A minibinder against Vampirovibrio acylphosphatase

The starting design was a helical minibinder of 91 residues that rested its first and third helices against an acylphosphatase from Vampirovibrio.

Target sequence: MSSKNATDMLVAKRIIVSGKVQGVGFRYGLAEVARGLHIWGWCRNVPDGTVEAFLQGEAGRMAQVLEWIRQGPPGARVQQVRIEDQAVLEPMLEETIQVFEIRR

Starting binder sequence: DEDLTDDEKDKKAHKRNRKIMKVIRRVFKKHEPEMVAVKKEDQRELYEKMKADALEELAKLGVGVDEFFERFSKSLFKKVQAAIAAAKAAQ

Here is the predicted structure of the unmutated complex.
Amino acid sequence: MSSKNATDMLVAKRIIVSGKVQGVGFRYGLAEVARGLHIWGWCRNVPDGTVEAFLQGEAGRMAQVLEWIRQGPPGARVQQVRIEDQAVLEPMLEETIQVFEIRR
Amino acid sequence: DEDLTDDEKDKKAHKRNRKIMKVIRRVFKKHEPEMVAVKKEDQRELYEKMKADALEELAKLGVGVDEFFERFSKSLFKKVQAAIAAAKAAQ
Repeated sequence: MSSKNATDMLVAKRIIVSGKVQGVGFRYGLAEVARGLHIWGWCRNVPDGTVEAFLQGEAGRMAQVLEWIRQGPPGARVQQVRIEDQAVLEPMLEETIQVFEIRR
Repeated sequence: DEDLTDDEKDKKAHKRNRKIMKVIRRVFKKHEPEMVAVKKEDQRELYEKMKADALEELAKLGVGVDEFFERFSKSLFKKVQAAIAAAKAAQ
């Protein structure tokens, strides 16, 4: 963490995870980890076999979620994690609770 | 059997994964004194002991984990090594 004012520095990432990552509990595991670290966003299974995610939250906690993603849950085989920085979305717009959602 | 939706398959797999991880955490806690004391040349032996303990616990719970655990075991070894390093640094 490199923020000077000691407040959370928010970052946002778009993630594509390749490998044996569908049908192995990846989306539910990611949701559990993200919610526990106060990272919000969404993930979904993509028809090409990958898992796509958008994550937003504090940079240090984001690093922990990304480390989990590289490993995956038991039964997963993560082959590649592609990460793209994204513009931070205002977390309080139209939401009363910051949540992580599993999408179709 | 019936075809499950993608969400149902993932949720079912997630519940099984949670059982596996809970057992692994319990085994780590049980063997923490050994991890503090273990010498580098004995770390693999300690890992094999902990792995066997975890498999025995999972079998008692009726969780079929052979395929998943085999793929997970490399990651588990790295976690044991990290836990050993952390335990020794706290001394």

All structures and outcomes described here were computed from models of the interface, and none was measured.

On the binder's first helix, Asp7 and Asp10 paired with target Arg27, and Asp10 also hydrogen bonded to the target backbone from Gly23 to Gly25. Further along, Ala13 lay against target Val24, while Lys11 and His14 met target Tyr28. Binder residues Asn17, Ile20 and Met21, with Phe72 from the third helix, gathered around target Pro74. Each variant was compared with the baseline, meaning the best design up to that point.

The first variant combined His14Leu with Phe72Met and was a much poorer predicted binder. His14 had touched target Tyr28 and Glu32, but leucine kept only Tyr28. Methionine at 72 lay against target Gln71, giving up the phenylalanine's contact with Pro74. Both substitutions removed a flat ring, and either could have caused the loss.

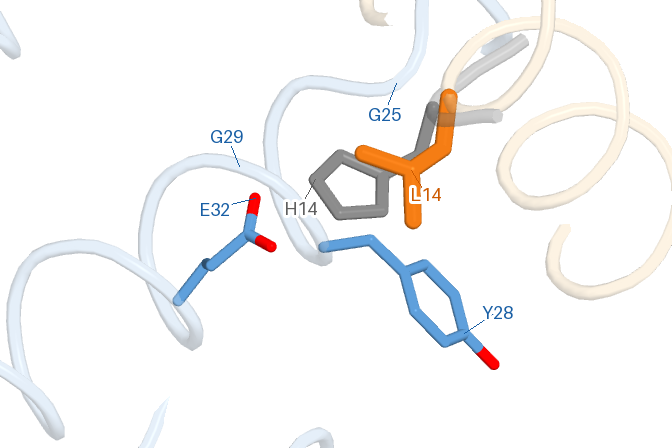
His14Leu is shown near target Tyr28 and Glu32, with the old side chain gray, the new one orange and target residues blue. Throughout, dashed lines are the polar contacts of just the one model drawn; some don't hold up in repeat predictions, and the text doesn't count them.

With Asn17Leu and Lys79Thr, predicted binding was sharply reduced. Asn17 had hydrogen bonded to the backbone of target Val24, which a leucine side chain cannot do, whereas Lys79 had only grazed target Gln71. The lost hydrogen bond was the likelier cause, although the variant could not be placed reliably on the target.

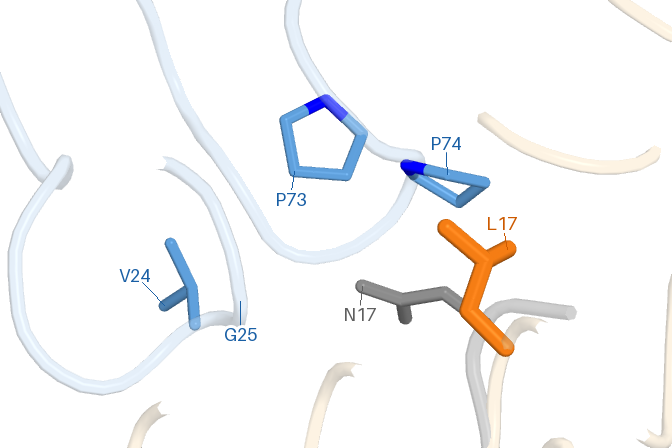
Asn17Leu is shown with target Val24, Gly25, Pro73 and Pro74.

Ala13Ile together with Ile20Met had a strongly negative predicted effect. The original side chains had rested on target Val24 and Pro74, respectively, and no dependable binding arrangement emerged without them. A branched isoleucine may have been awkward so near the target loop, but the methionine could also have contributed.

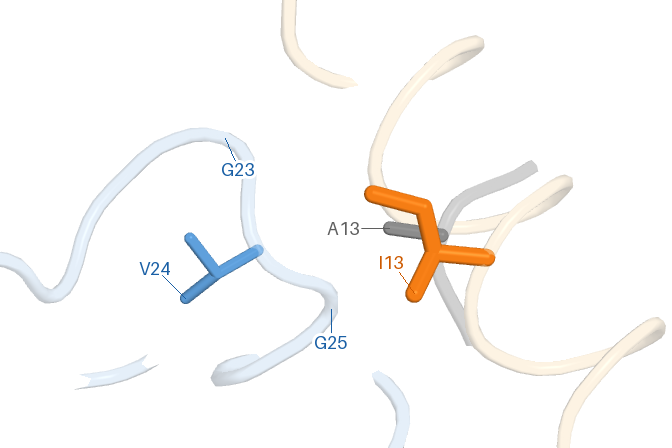
Ala13Ile is shown beside target Gly23, Val24 and Gly25.

Asp10His and His14Ile were expected to reduce affinity greatly. The model gave no trustworthy complex, but the starting contacts suggested why. Asp10 had both accepted backbone hydrogen bonds and balanced the charge of target Arg27, a double role that histidine is ill suited to fill. Isoleucine also removed the ring that had met target Tyr28 and Glu32.

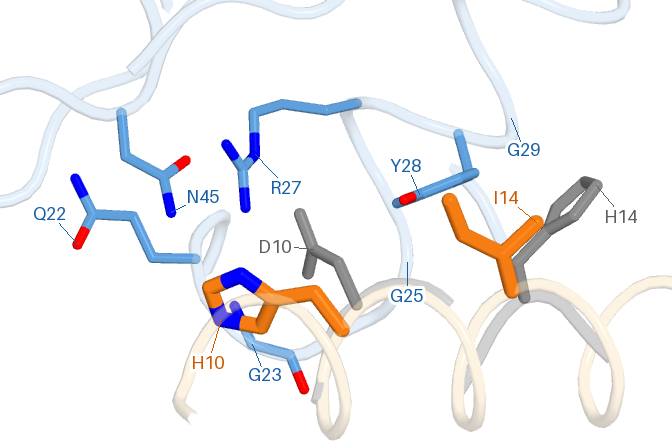
Asp10His and His14Ile are overlaid on the earlier design's pose, near target Gly23, Gly25, Arg27 and Tyr28.

Predicted binding was essentially unchanged by Arg18Tyr with Arg71Trp. Tyrosine gave up the salt bridge from Arg18 to target Glu32 and found no stable replacement. Binder Arg71 had sat near the like charges of target Lys20 and Arg77, whereas tryptophan lay on target Pro73 and Pro74 and hydrogen bonded to that loop's backbone. A gain may have offset a loss, or neither mattered much. The starting design remained the baseline.

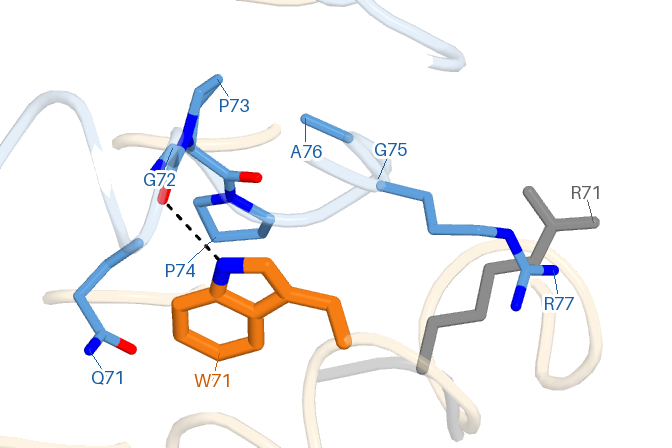
Arg71Trp is shown against the target segment from Gln71 to Arg77.

The pair Ala13Leu and Phe68Lys made a far poorer predicted binder, whose position on the target was uncertain. Leucine added bulk where alanine had met target Val24. Lysine replaced a ring that had scarcely reached target Pro74, bringing positive charge toward a region already carrying target Lys20 and Arg77. Crowding and repulsion were both plausible.

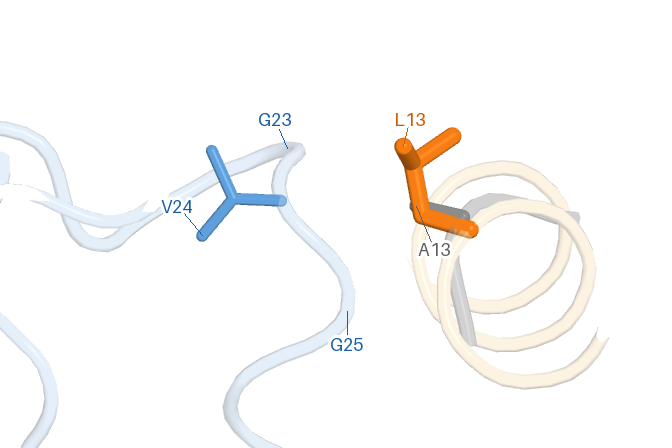
Ala13Leu is shown next to target Gly23, Val24 and Gly25.

For Ala13Tyr with Ser75Val, the predicted effect was strongly negative. Tyrosine put a large ring where a methyl group had touched target Val24, and valine lacked the hydroxyl with which Ser75 had bonded to target Gln71. No credible complex was available to tell these explanations apart.

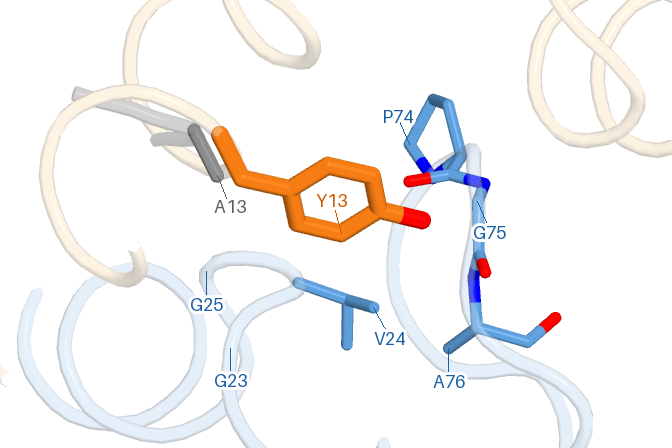
Ala13Tyr is superimposed on the earlier design's pose, with target Gly23 to Gly25 and Pro74 to Ala76.

Ala13Glu and Phe68Asn gave a better predicted binder, which became the baseline. Glutamate kept the contact with target Val24, and Asn68 only brushed target Lys20, Pro74 and Gly75. The gains appeared elsewhere: binder Lys9 reached target Gly23, Asp10 hydrogen bonded to the backbone of target Arg27, and Asn17 met target Pro73. The binder seemed to have settled slightly differently, though this variant could not show which substitution was responsible.

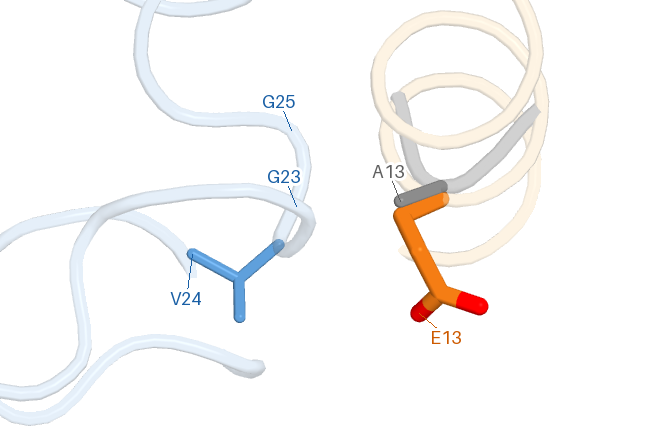
Ala13Glu is shown alongside target Gly23, Val24 and Gly25.

Predicted binding fell steeply with Lys9Met and Glu13Trp. The replaced residues had touched target Gly23 and Val24, respectively, and the variant had no reliable placement. Glutamate can bend its tip toward solvent, while a rigid indole is harder to accommodate, so crowding at 13 was a reasonable suspicion. The methionine's share was unknown.

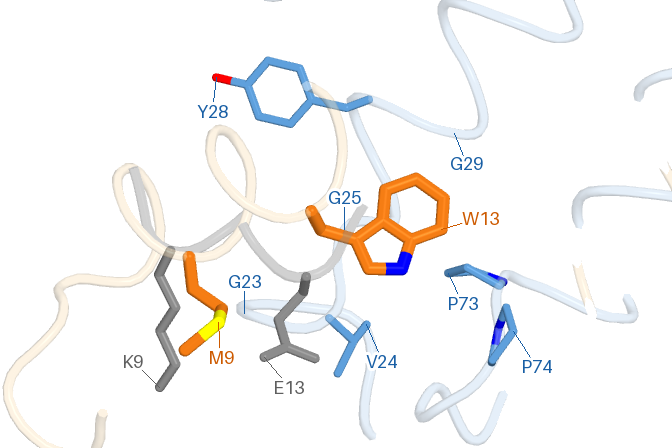
Glu13Trp and Lys9Met are shown with target residues including Gly23, Val24, Tyr28 and Pro74.

Arg71Pro alone was expected to reduce affinity severely. In this baseline, the arginine lay against target Arg77 and hydrogen bonded to the backbone of target Ala76. With proline, no convincing complex formed in the model. Since the tryptophan variant had been tolerated, the probable cause was distortion of the binder's third helix, as proline restricts the backbone and lacks an amide hydrogen.

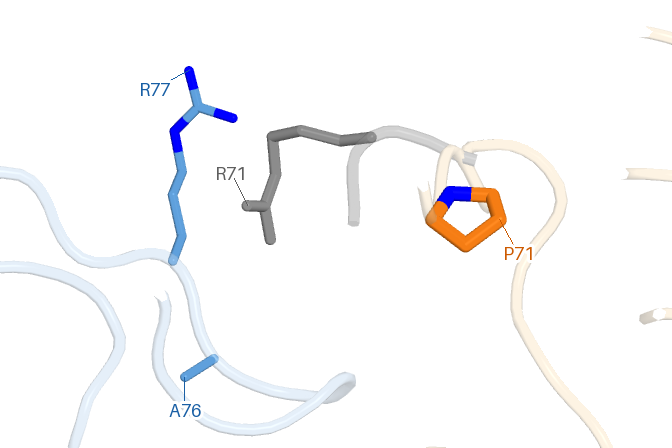
Arg71Pro is laid onto the earlier design's pose, beside target Ala76 and Arg77.

Lys11Leu with Phe72Trp improved predicted binding, and both were carried forward. Leucine preserved the contact with target Tyr28. Tryptophan covered target Gln71, Pro73 and Pro74, as phenylalanine had in the baseline, but added hydrogen bonds to the backbone of target Gly72 and Pro73, plus one from its own backbone to Gln71. Binder Leu76 also reached target Gln71, while binder Arg71 lost its bond to Ala76. An indole offers both a flat face for prolines and a hydrogen bond donor, making it the likelier contributor, although it was not tested alone.

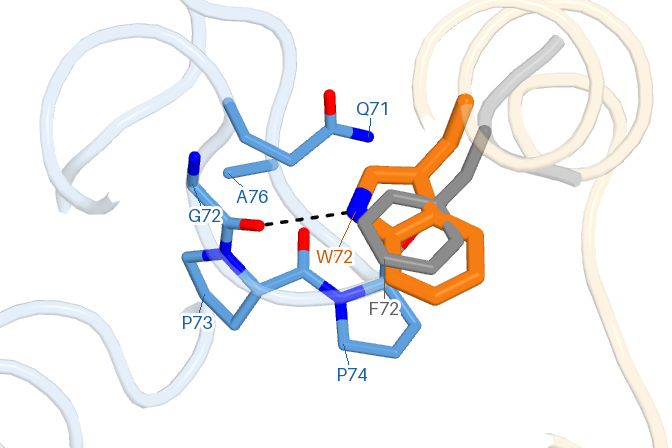
Phe72Trp is shown with target Gln71, Gly72, Pro73, Pro74 and Ala76.

Glu13Ala, which restored the original residue, had a positive predicted effect and set the new baseline. Alanine still touched target Val24. Binder Asn17 and Asn68 gained hydrogen bonds to the backbone of target Pro74 and Ala76, respectively, while Lys9 left target Gly23. The small side chain perhaps let the binder sit more snugly. This also suggested that Phe68Asn had driven the earlier paired improvement, although the surrounding sequence had since changed.

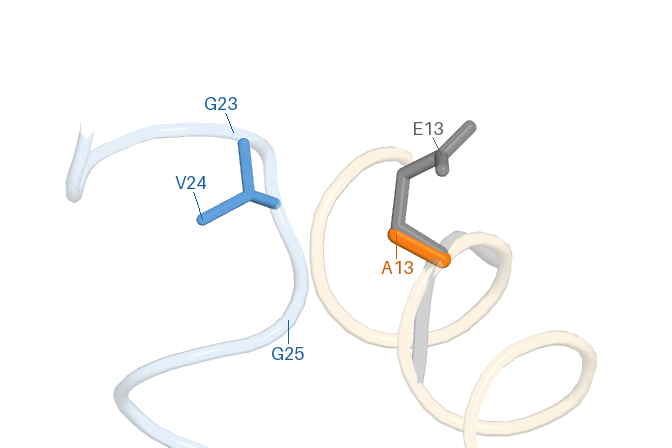
Glu13Ala is shown by target Gly23, Val24 and Gly25.

The variant carrying Asp7Lys and Asp10Leu was a far poorer predicted binder and could not be positioned with confidence. Asp7 had formed salt bridges with target Arg27 and Arg104, so lysine presumably turned attraction into repulsion. Leucine could supply neither the salt bridge from Asp10 to Arg27 nor its hydrogen bonds to the backbone of target Val24 and Gly25.

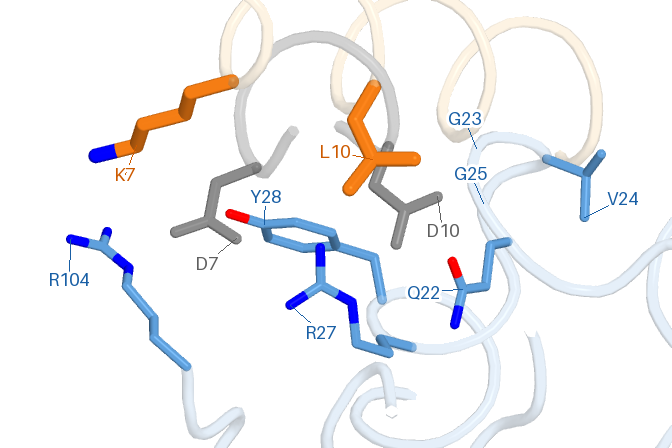
Asp10Leu and Asp7Lys are overlaid on the earlier design's pose, near target Val24, Gly25, Arg27 and Arg104.

Ile20Val and Arg71Tyr left predicted binding about the same and were not retained. Valine still reached target Pro74, and tyrosine lay against target Arg77 without the arginine's like charge. However, binder Asn68 lost its hydrogen bond to target Ala76. Removing an apparent repulsion thus brought no net benefit in this pairing.

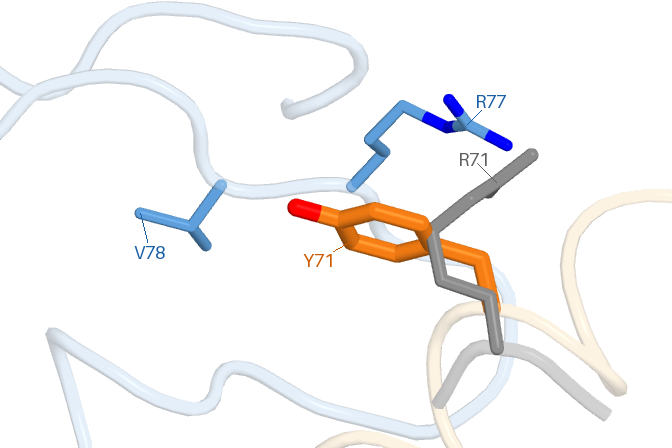
Arg71Tyr is shown beside target Arg77 and Val78.

A large drop in affinity was expected from Leu11Gly with Ala13Phe, for which the model found no dependable arrangement. Glycine removed the side chain that had met target Tyr28, and it tends to destabilize helices. Phenylalanine again placed a bulky group beside target Val24. Every large hydrophobic residue tried at 13 had fared badly, though always alongside another substitution.

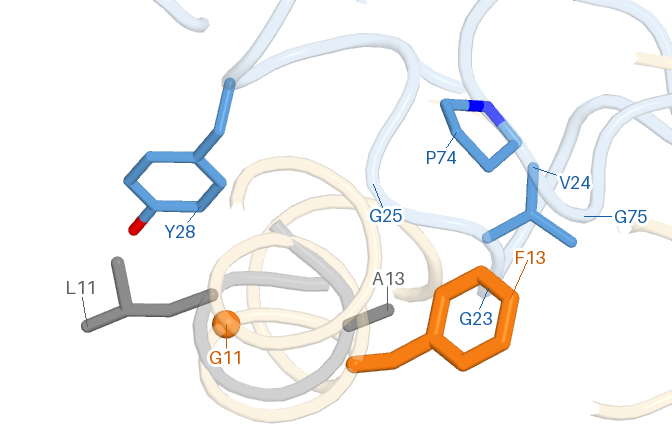
Ala13Phe and Leu11Gly are superimposed on the earlier design's pose, with target Gly23, Val24, Tyr28 and Pro74.

The predicted effect of His14Tyr was roughly neutral, so histidine stayed. Tyrosine kept the contacts with target Tyr28 and Glu32, added one with Gly29, and hydrogen bonded to Glu32. Meanwhile, binder Asn17 lost its bond to the backbone of target Pro74, possibly cancelling the gain. A polar ring appeared to suit this position, consistent with the poor results of the variants containing leucine or isoleucine there.

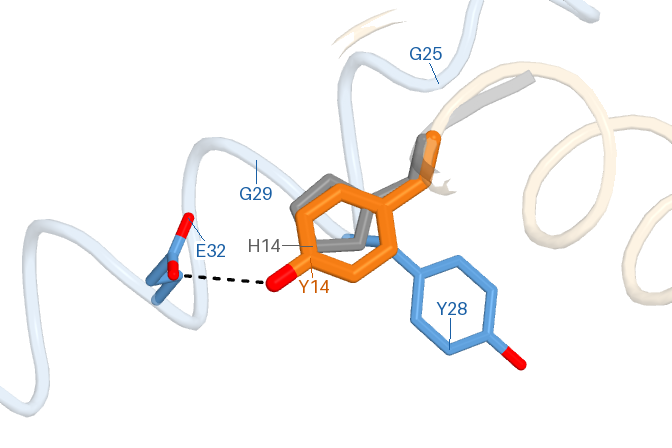
His14Tyr is shown with target Gly25, Tyr28, Gly29 and Glu32.

Asp10Arg by itself greatly reduced predicted binding and left no credible complex. A compact carboxylate had engaged target Arg27 and the backbone of Val24 and Gly25, whereas arginine was long, positive and unsuited to accepting those hydrogen bonds. This isolated result supported the inference that losing Asp10 had also hurt the histidine and leucine variants.

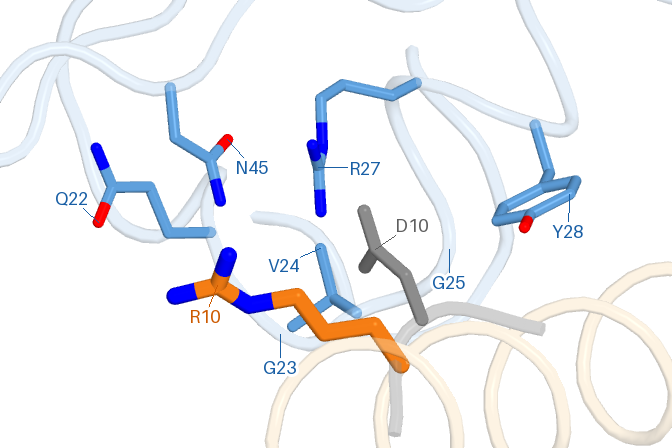
Asp10Arg is laid onto the earlier design's pose, near target Val24, Gly25, Arg27 and Tyr28.

Asp7Tyr combined with Trp72Asn yielded a much poorer predicted binder, with no secure placement. Tyrosine lacked the charge that had paired with target Arg27 and Arg104, and asparagine was too small to cover target Gln71, Pro73 and Pro74 as tryptophan had. Two separate parts of the interface were altered, so neither could be blamed alone.

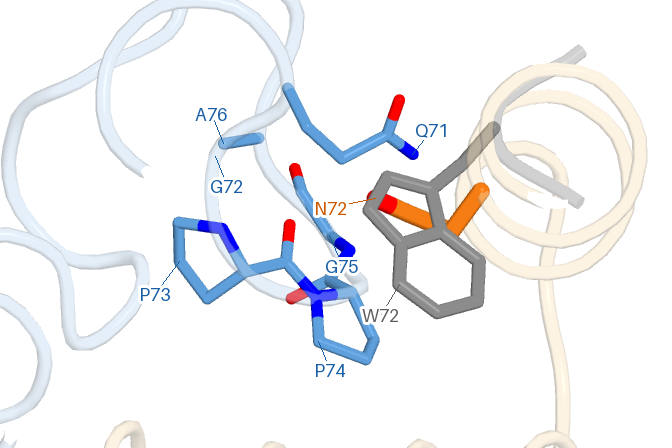
Trp72Asn is overlaid on the earlier design's pose, against target Gln71 to Ala76.

The best design overall was therefore the baseline reached with Glu13Ala. It differed from the start by Lys11Leu, Phe68Asn and Phe72Trp, and was a far better predicted binder with a confidently modelled interface.

Final binder sequence: DEDLTDDEKDLKAHKRNRKIMKVIRRVFKKHEPEMVAVKKEDQRELYEKMKADALEELAKLGVGVDENFERWSKSLFKKVQAAIAAAKAAQ

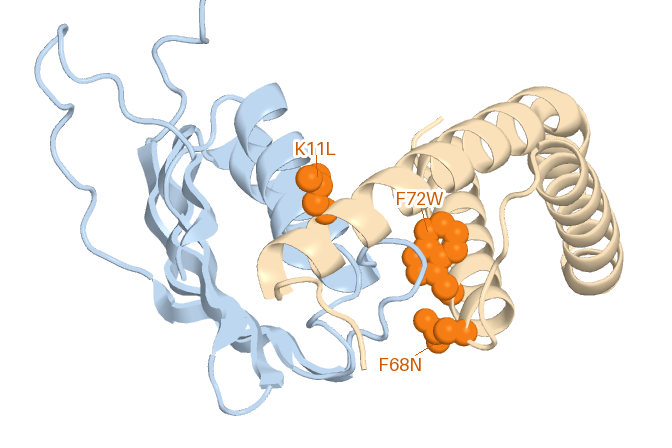
The whole final complex is shown with the target pale blue, the binder pale orange and side chains that differ from the start as orange spheres.

Taken together, the predictions favored a binder that engaged two target loops. At the loop around target Val24, they favored aspartate at binder position 10, supported by an acidic residue at 7 facing target Arg27 and Arg104. Alanine was preferred at 13, with leucine at 11 and a polar ring at 14 meeting target Tyr28. Asparagine at 17 linked the backbones of both loops. Around target Pro73 and Pro74, the favored arrangement had tryptophan at binder position 72, a small polar asparagine at 68 and hydrophobic side chains at 20 and 21, while position 71 appeared to tolerate arginine or an aromatic ring. The predictions argued most directly against reversing the charge at 10 or putting proline at 71. Paired substitutions also cautioned against bulky hydrophobic residues at 13 and against losing the acid at 7 or the ring at 72.